Mutational analysis of a minibinder against bacterial cytidine deaminase

The target was a bacterial cytidine deaminase with the sequence: MGFEINRESLIFDEEHMELLAEAWRVREMAHIIGPTKVGCAVLTLNKRIFSGCNVEHRYRSHDVHAEVNAITNMVSAGERSIEVIAIAAERERFTPCGACMDWIMQFGTEGCKVLVQSRQGESGSMYTANELMPYYPK

The starting minibinder had the sequence: NAEEFARLLYRAWAKFGPKKNPEFRRAYRAAARFLHRYIEALESGDDGGLTEEDLDRAMRAFERTLRRLQ

Folding the sequences together gives this model.
Amino acid sequence: MGFEINRESLIFDEEHMELLAEAWRVREMAHIIGPTKVGCAVLTLNKRIFSGCNVEHRYRSHDVHAEVNAITNMVSAGERSIEVIAIAAERERFTPCGACMDWIMQFGTEGCKVLVQSRQGESGSMYTANELMPYYPK
Amino acid sequence: NAEEFARLLYRAWAKFGPKKNPEFRRAYRAAARFLHRYIEALESGDDGGLTEEDLDRAMRAFERTLRRLQ
């Protein structure tokens, strides 16, 4: 599999790189039962950053995903609008699951971007939330 | 090449980005801006006078800055 770069997937913006770095940092706090630590950071419309990691429950249906953790922290701080959300996990090529996309679409701005990175220090992928969930009813 | 430069930007950020050094941040912005222009030119088919030599020069300039920062 080759290295792929195109302008739509590029993550060079300082703001985005800072958000990814926070996602990697908070990922280390994850409480897991399964194999995967996940970190997430959101950048709000007001340029504030909130983050969270996954917190897995012994009844696995009660797991809290990193995305939900980060978004609920944002809401608890009084912010309601996500401009960018970054997810960090050591997994091959991934995107947020459907349930997390529902959360992202509910709080995301019109141009909300989703950044995904599988290994710190390597290239990531950038999507718009709309392209990941193009028929989401708003 | 552009892929090598992109990987350098990611590695540099992992090492120096969190420290918020103004010299690093200025150098990073310049390098990222150049690489974005270069890739955009390749994709549009309009080189705009940008060559692989220009890319190598920009990458080496960025590497020199990284060496100064340790």

Binding was never measured, and every structure and outcome described here is a computational prediction.

The first variant carried the binder mutation W13F, and computed binding went up sharply. The tryptophan on helix 1 had rested against target E14, M17 and E18 and donated a hydrogen bond to the M17 backbone. Phenylalanine lost that bond but kept all three neighbours, which suggested that the fit of the smaller ring mattered more than the polar contact. This variant became the reference.

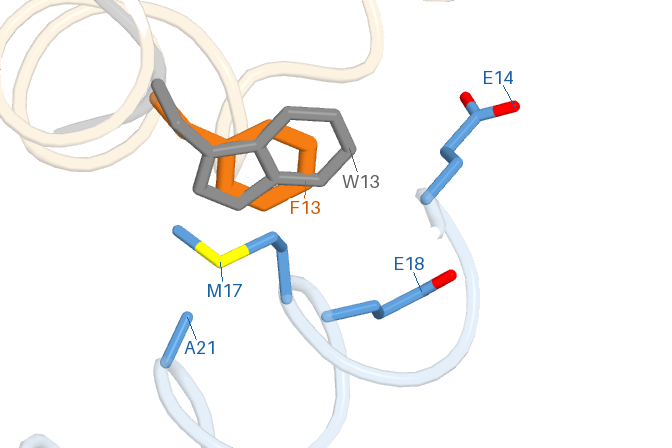
W13F is shown with the old side chain in gray, the new one in orange, and target E14, M17, E18 and A21 in blue. Here and below, any dashes link polar atoms that lie close in one sampled model; the discussion ignores those that don't recur across predictions.

Combining E3K, R7E, A14L and E43Q sent computed binding far down, and the mutations were dropped. Binder positions 3 and 7 lost marginal contacts with target I5 and G121, while L14 stayed against target Q120 and Q43 lay against target R7. These small shifts did not explain so large a loss.

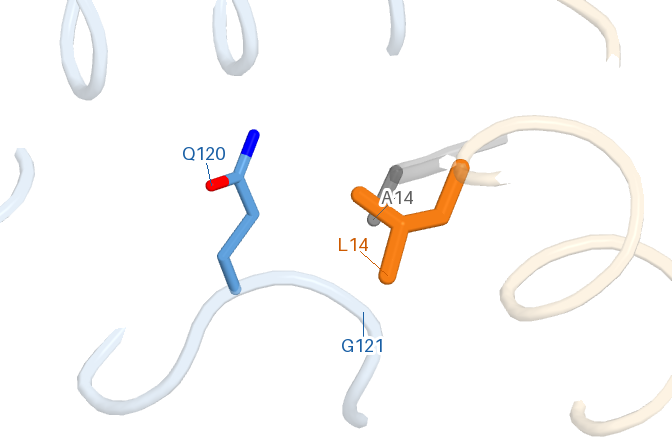
A14L is shown beside target Q120 and G121.

With Y10R and L42E, computed binding went up. The arginine on helix 1 preserved the tyrosine's packing and its hydrogen bond to the target I11 backbone, and added one to the E122 backbone. Binder R11 gained a salt bridge with target E122, while position 42 lost a faint contact with target I5. A long, positive side chain plausibly suited this acidic loop, although neither mutation was tested alone. Both entered the reference.

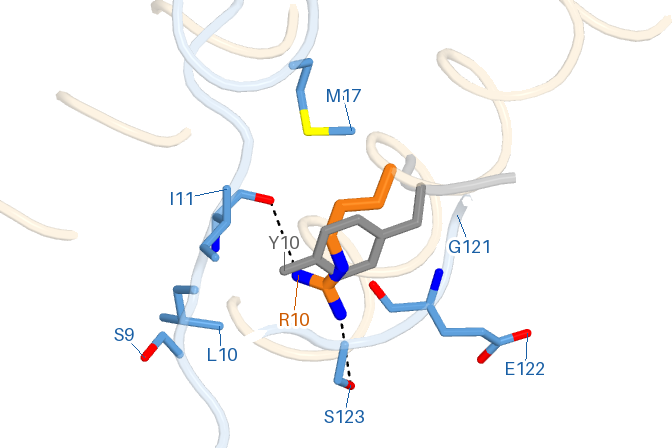
Y10R is shown with target I11, M17, G121, E122 and S123.

A32H, on helix 2, brought computed binding down steeply and was not kept. Alanine had touched only target F12, whereas histidine also reached I11 and D13. However, binder L9 lost target F12, and binder R10 lost both its packing and its hydrogen bond with target I11. In this background, the added bulk appeared to disturb neighbouring contacts.

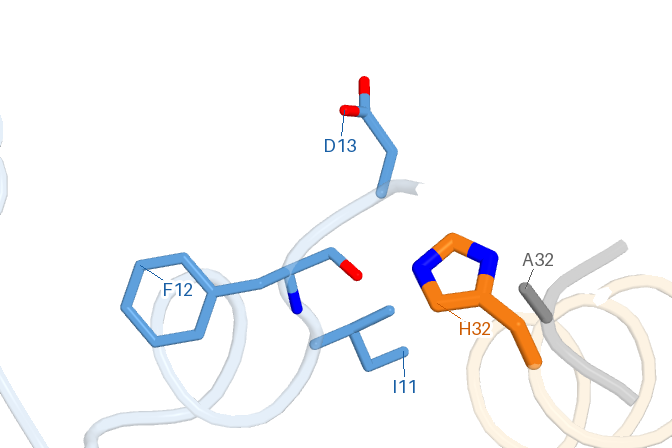
A32H is shown against target I11, F12 and D13.

Computed binding went far down with L9F, R10Q, R25H and I39S, leaving the reference unchanged. No reliable complex was predicted, so only the old contacts offered clues. Binder L9 and I39 had packed against target F12, R10 had bonded to the backbones of two target loops, and R25 had paired with target E14 and E18. Any of these could have suffered.

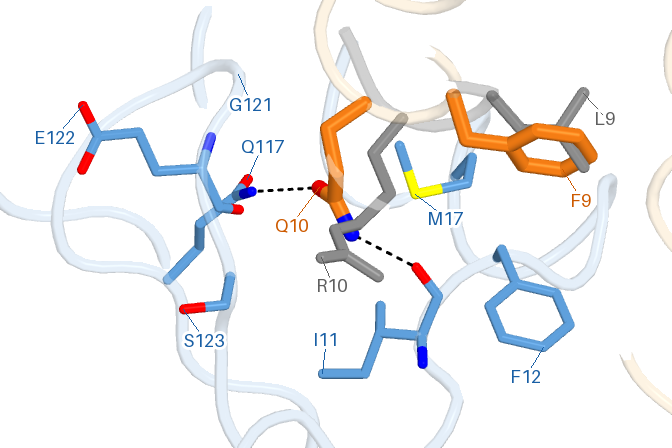
R10Q and L9F are shown with target I11, F12, M17 and E122.

The pair R11K and F13L drove computed binding down heavily and was discarded. The binder could not be placed with confidence. Lysine retained the charge that had paired with target E122, and leucine remained hydrophobic at the site facing target M17 and E18, so reach or shape probably mattered at one or both positions.

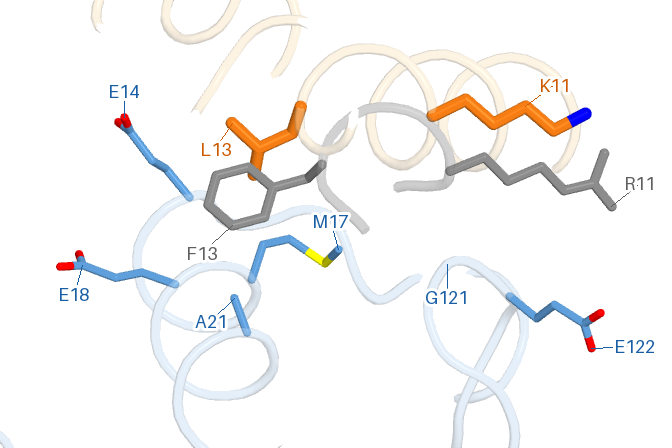
F13L and R11K are shown near target M17, E18 and E122.

R10N, F13Y, E43D and E53K together left computed binding about level, and the reference was retained. Binder N10 kept the hydrogen bond to target I11 but not to E122, and Y13 still lay against target M17 and E18. The salt bridges from binder R11 to target E122 and from binder R25 to target E18 disappeared, perhaps offset by closer packing of binder A6 on target L10. Binder positions 43 and 53 made no lasting contact.

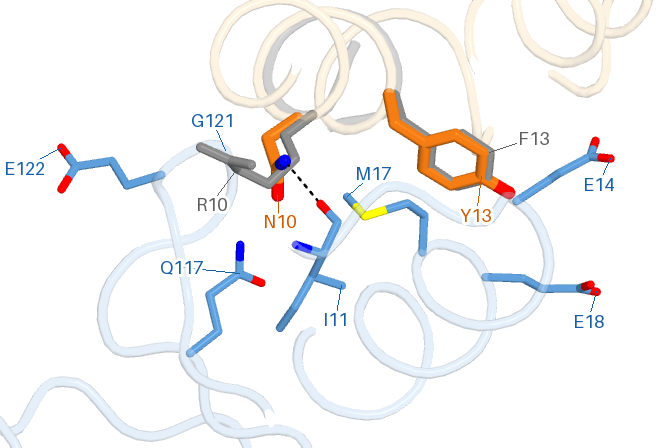
R10N and F13Y are shown with target I11, M17, E18 and G121.

For L9A, R11K, F13H and L35A, computed binding went down by a wide margin, and none was adopted. The model found no dependable binding mode. The alanines shortened two leucines that had contacted target F12, and histidine put a more polar ring at the site facing target M17. Lost hydrophobic contact was therefore a likely contributor.

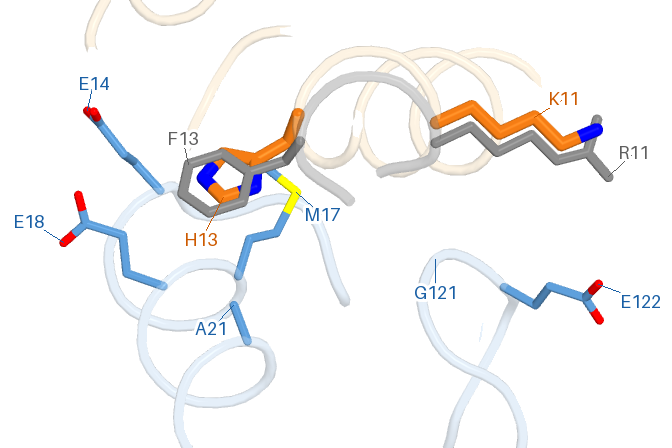
F13H and R11K are shown beside target M17, E18 and E122.

A variant bearing E3R, A6Y, Y28W and H36Y took computed binding sharply down and was set aside. Its placement was uncertain. Binder A6, Y28 and H36 had all bordered target F12, with Y28 hydrogen bonded to its backbone. Enlarging all three may have crowded that loop, and tryptophan also lacked the tyrosine hydroxyl.

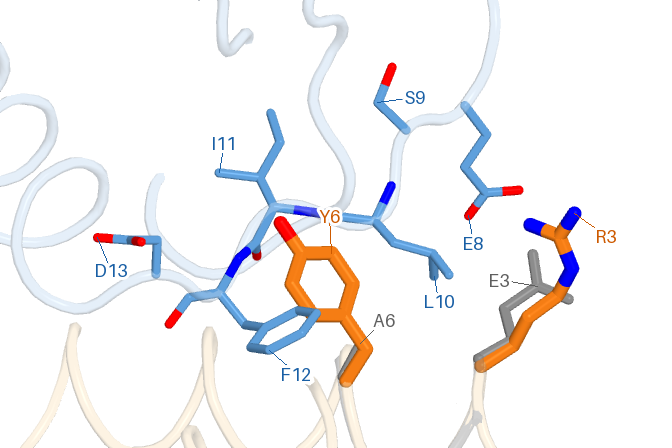
A6Y and E3R are laid onto the reference pose near target E8, L10 and F12.

When A6G, R11K, F13M and R29K were introduced, computed binding went far down, so the reference stood. No trustworthy complex emerged. The mutations replaced arginines paired with target E122 and E14, removed the ring beside target M17, and put a flexible glycine into helix 1. Their effects could not be separated.

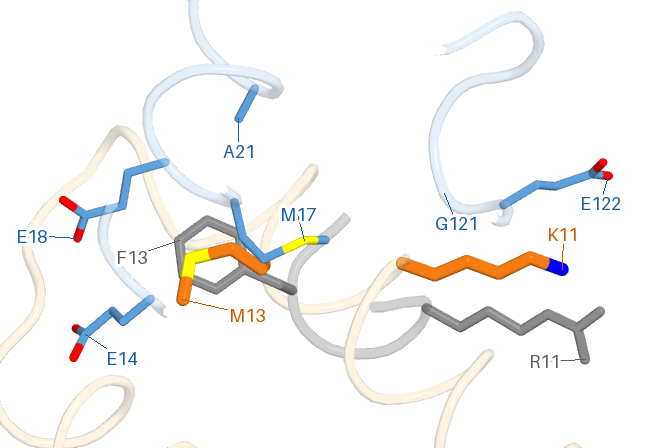
F13M and R11K are shown with target E14, M17, E18 and E122.

A6V alone moved computed binding down and was rejected. Valine packed against target L10 and F12, which alanine had only grazed, but binder R10 no longer packed against target I11 and binder R11 lost its salt bridge with target E122. The branched side chain seemed to gain local contact at the expense of the fit further along helix 1.

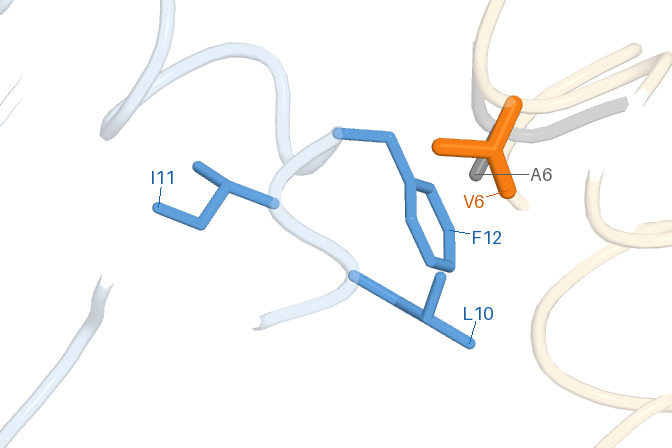
A6V is shown against target L10, I11 and F12.

After R10Y, F13Y, P18R and H36Q, computed binding went down markedly, and the set was not carried forward. Binder Y10 hydrogen bonded to the backbone of target S9 instead of E122, and binder R11 lost its salt bridge. Binder Y13 and R18 gained contacts with target A21 and R25, respectively, while Q36 stayed on target F12. A weaker hold on target E122 was at best a partial explanation, since the R10N variant had tolerated similar losses.

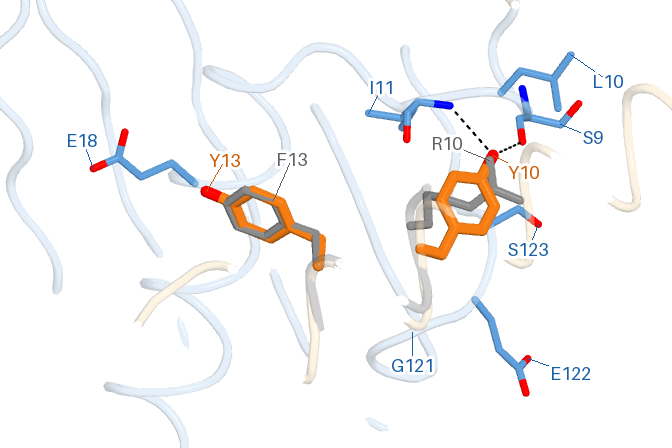
R10Y and F13Y are shown with target S9, I11, E18 and E122.

E3N made essentially no difference to computed binding and was not retained. It removed a negative charge near target E8 but also loosened the packing against target L10, and the two effects may have cancelled.

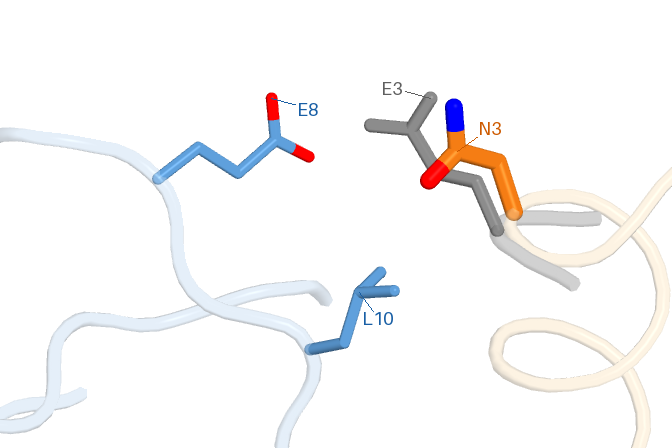
E3N is shown near target E8 and L10.

Computed binding went down with E3R, R11M, A32H and H36K, and the reference stayed in place. Binder R3 remained against target L10, and H32 hydrogen bonded to the target F12 backbone. Binder R10 exchanged its bond to target I11 for bonds to L10 and G121. Possible costs were that M11 could not form a salt bridge with target E122, and that binder positions 9 and 36 both lost target F12.

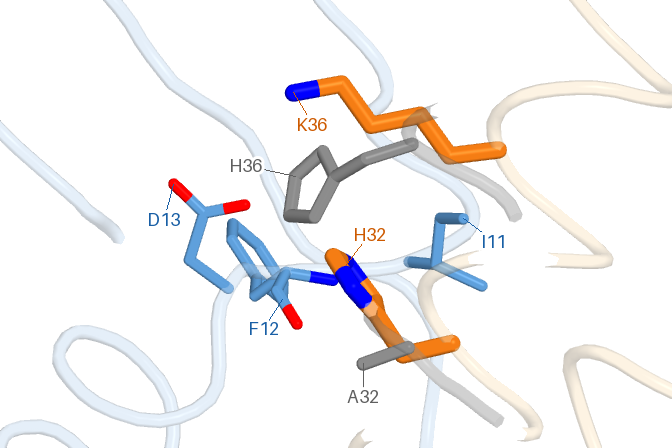
A32H and H36K are shown beside target I11, F12 and D13.

The single mutation R29F pushed computed binding far down and was discarded. The arginine on helix 2 had lain against target E14 and formed a salt bridge with it. With phenylalanine, no credible complex was predicted, suggesting that this glutamate needed a charged partner rather than a hydrophobic ring.

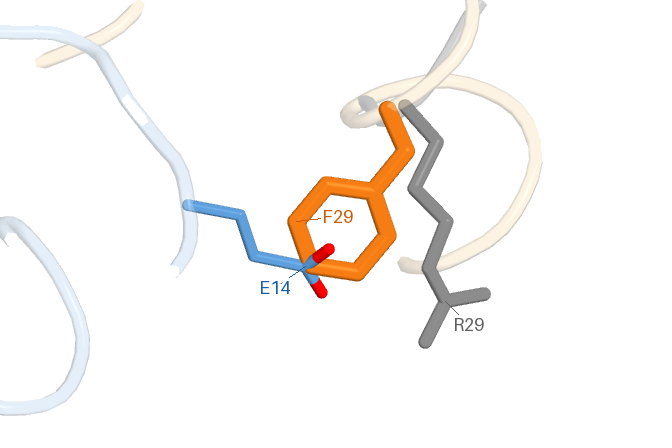
R29F is laid onto the reference pose beside target E14.

A6Y, R10F, F13Y and L35S sent computed binding steeply down, and none was kept. The binder's position was unresolved. Phenylalanine could not supply the side-chain hydrogen bonds of binder R10, serine removed hydrophobic surface facing target F12, and tyrosine added bulk at position 6, where even valine had been unfavorable. Each may have contributed.

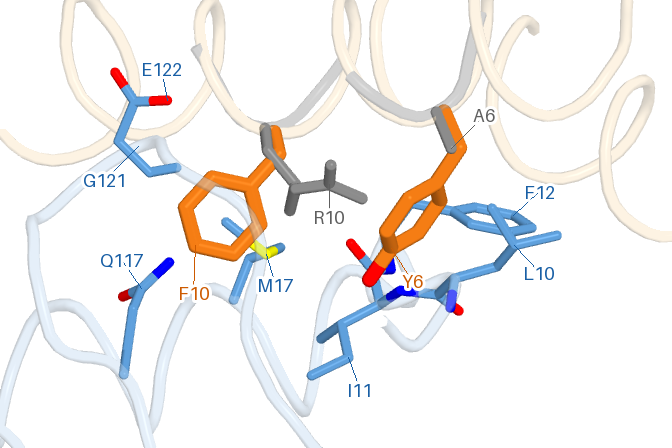
R10F and A6Y are laid onto the reference pose near target L10, I11, F12 and E122.

With R10H and H36V, computed binding went down substantially, and the reference was unchanged. Binder H10 kept the hydrogen bonds to the backbones of target I11 and E122, though it packed against F12 instead of I11. Binder V36 still touched target F12, while binder I39 shifted from target F12 to I5. The contacts did not readily account for the size of the drop.

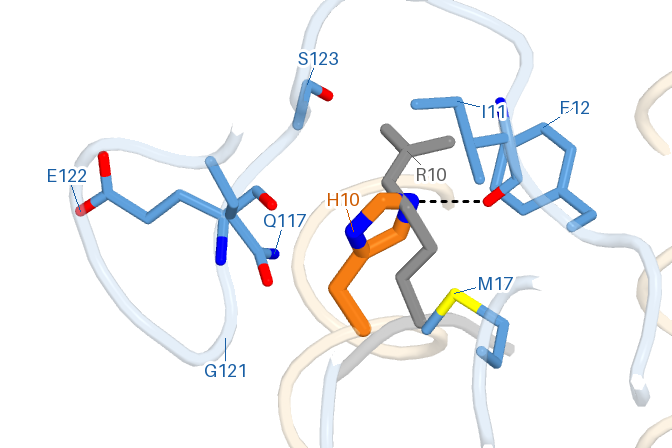
R10H is shown with target I11, F12, M17, G121 and E122.

With E3R, A14V, A32H and I39L, computed binding went up, and the variant became the reference. Binder R3 turned the repulsion from target E8 into a salt bridge, and V14 stayed against target Q120. Binder H32 lay along target I11 to D13 and bonded to the D13 backbone, while position 39 moved from target F12 to L10 and I11. As in the other A32H variants, binder L9 lost target F12 and binder R10 lost target I11, but R10 bonded to the backbones of target L10 and G121. Because A32H alone had been strongly unfavorable, the accompanying mutations may have accommodated the rearranged contacts, though none could be credited individually.

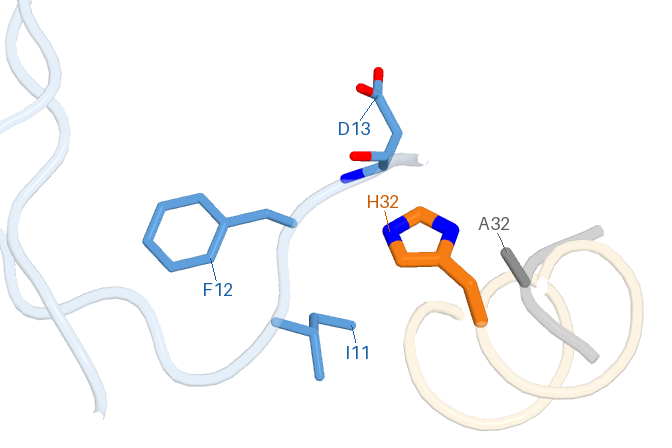
A32H is shown against target I11, F12 and D13.

This variant was the best overall, with computed binding far above that of the starting design. It carried E3R, Y10R, W13F, A14V, A32H, I39L and L42E, giving the sequence: NAREFARLLRRAFVKFGPKKNPEFRRAYRAAHRFLHRYLEAEESGDDGGLTEEDLDRAMRAFERTLRRLQ

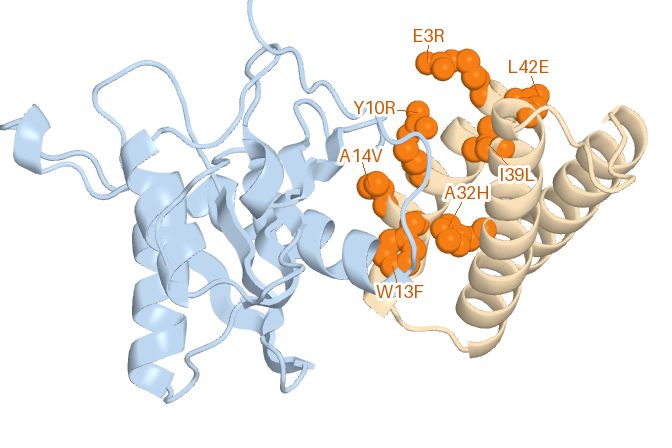
The whole final complex is shown with the target in pale blue, the binder in pale orange, and side chains that differ from the start as orange spheres.

Overall, the predictions favored a binder that met the target's glutamates with arginines: R3 for E8, R25 for E14 and E18, R29 for E14, and R7, R10 and R11 for E122. Single mutations gave the clearest support for a positive side chain at binder position 29 and for phenylalanine over tryptophan at position 13, against target M17 and E18. Along the target loop from L10 to D13, the favored design made backbone hydrogen bonds through R10, Y28 and H32, and hydrophobic contacts through a small A6 and leucines at 35 and 39. The predictions argued against enlarging binder position 6, placing a hydrophobic ring at 29, or introducing H32 on its own. Replacing binder R11, removing the six-membered ring at 13 and shortening L35 also appeared unfavorable, although these were tested only alongside other mutations.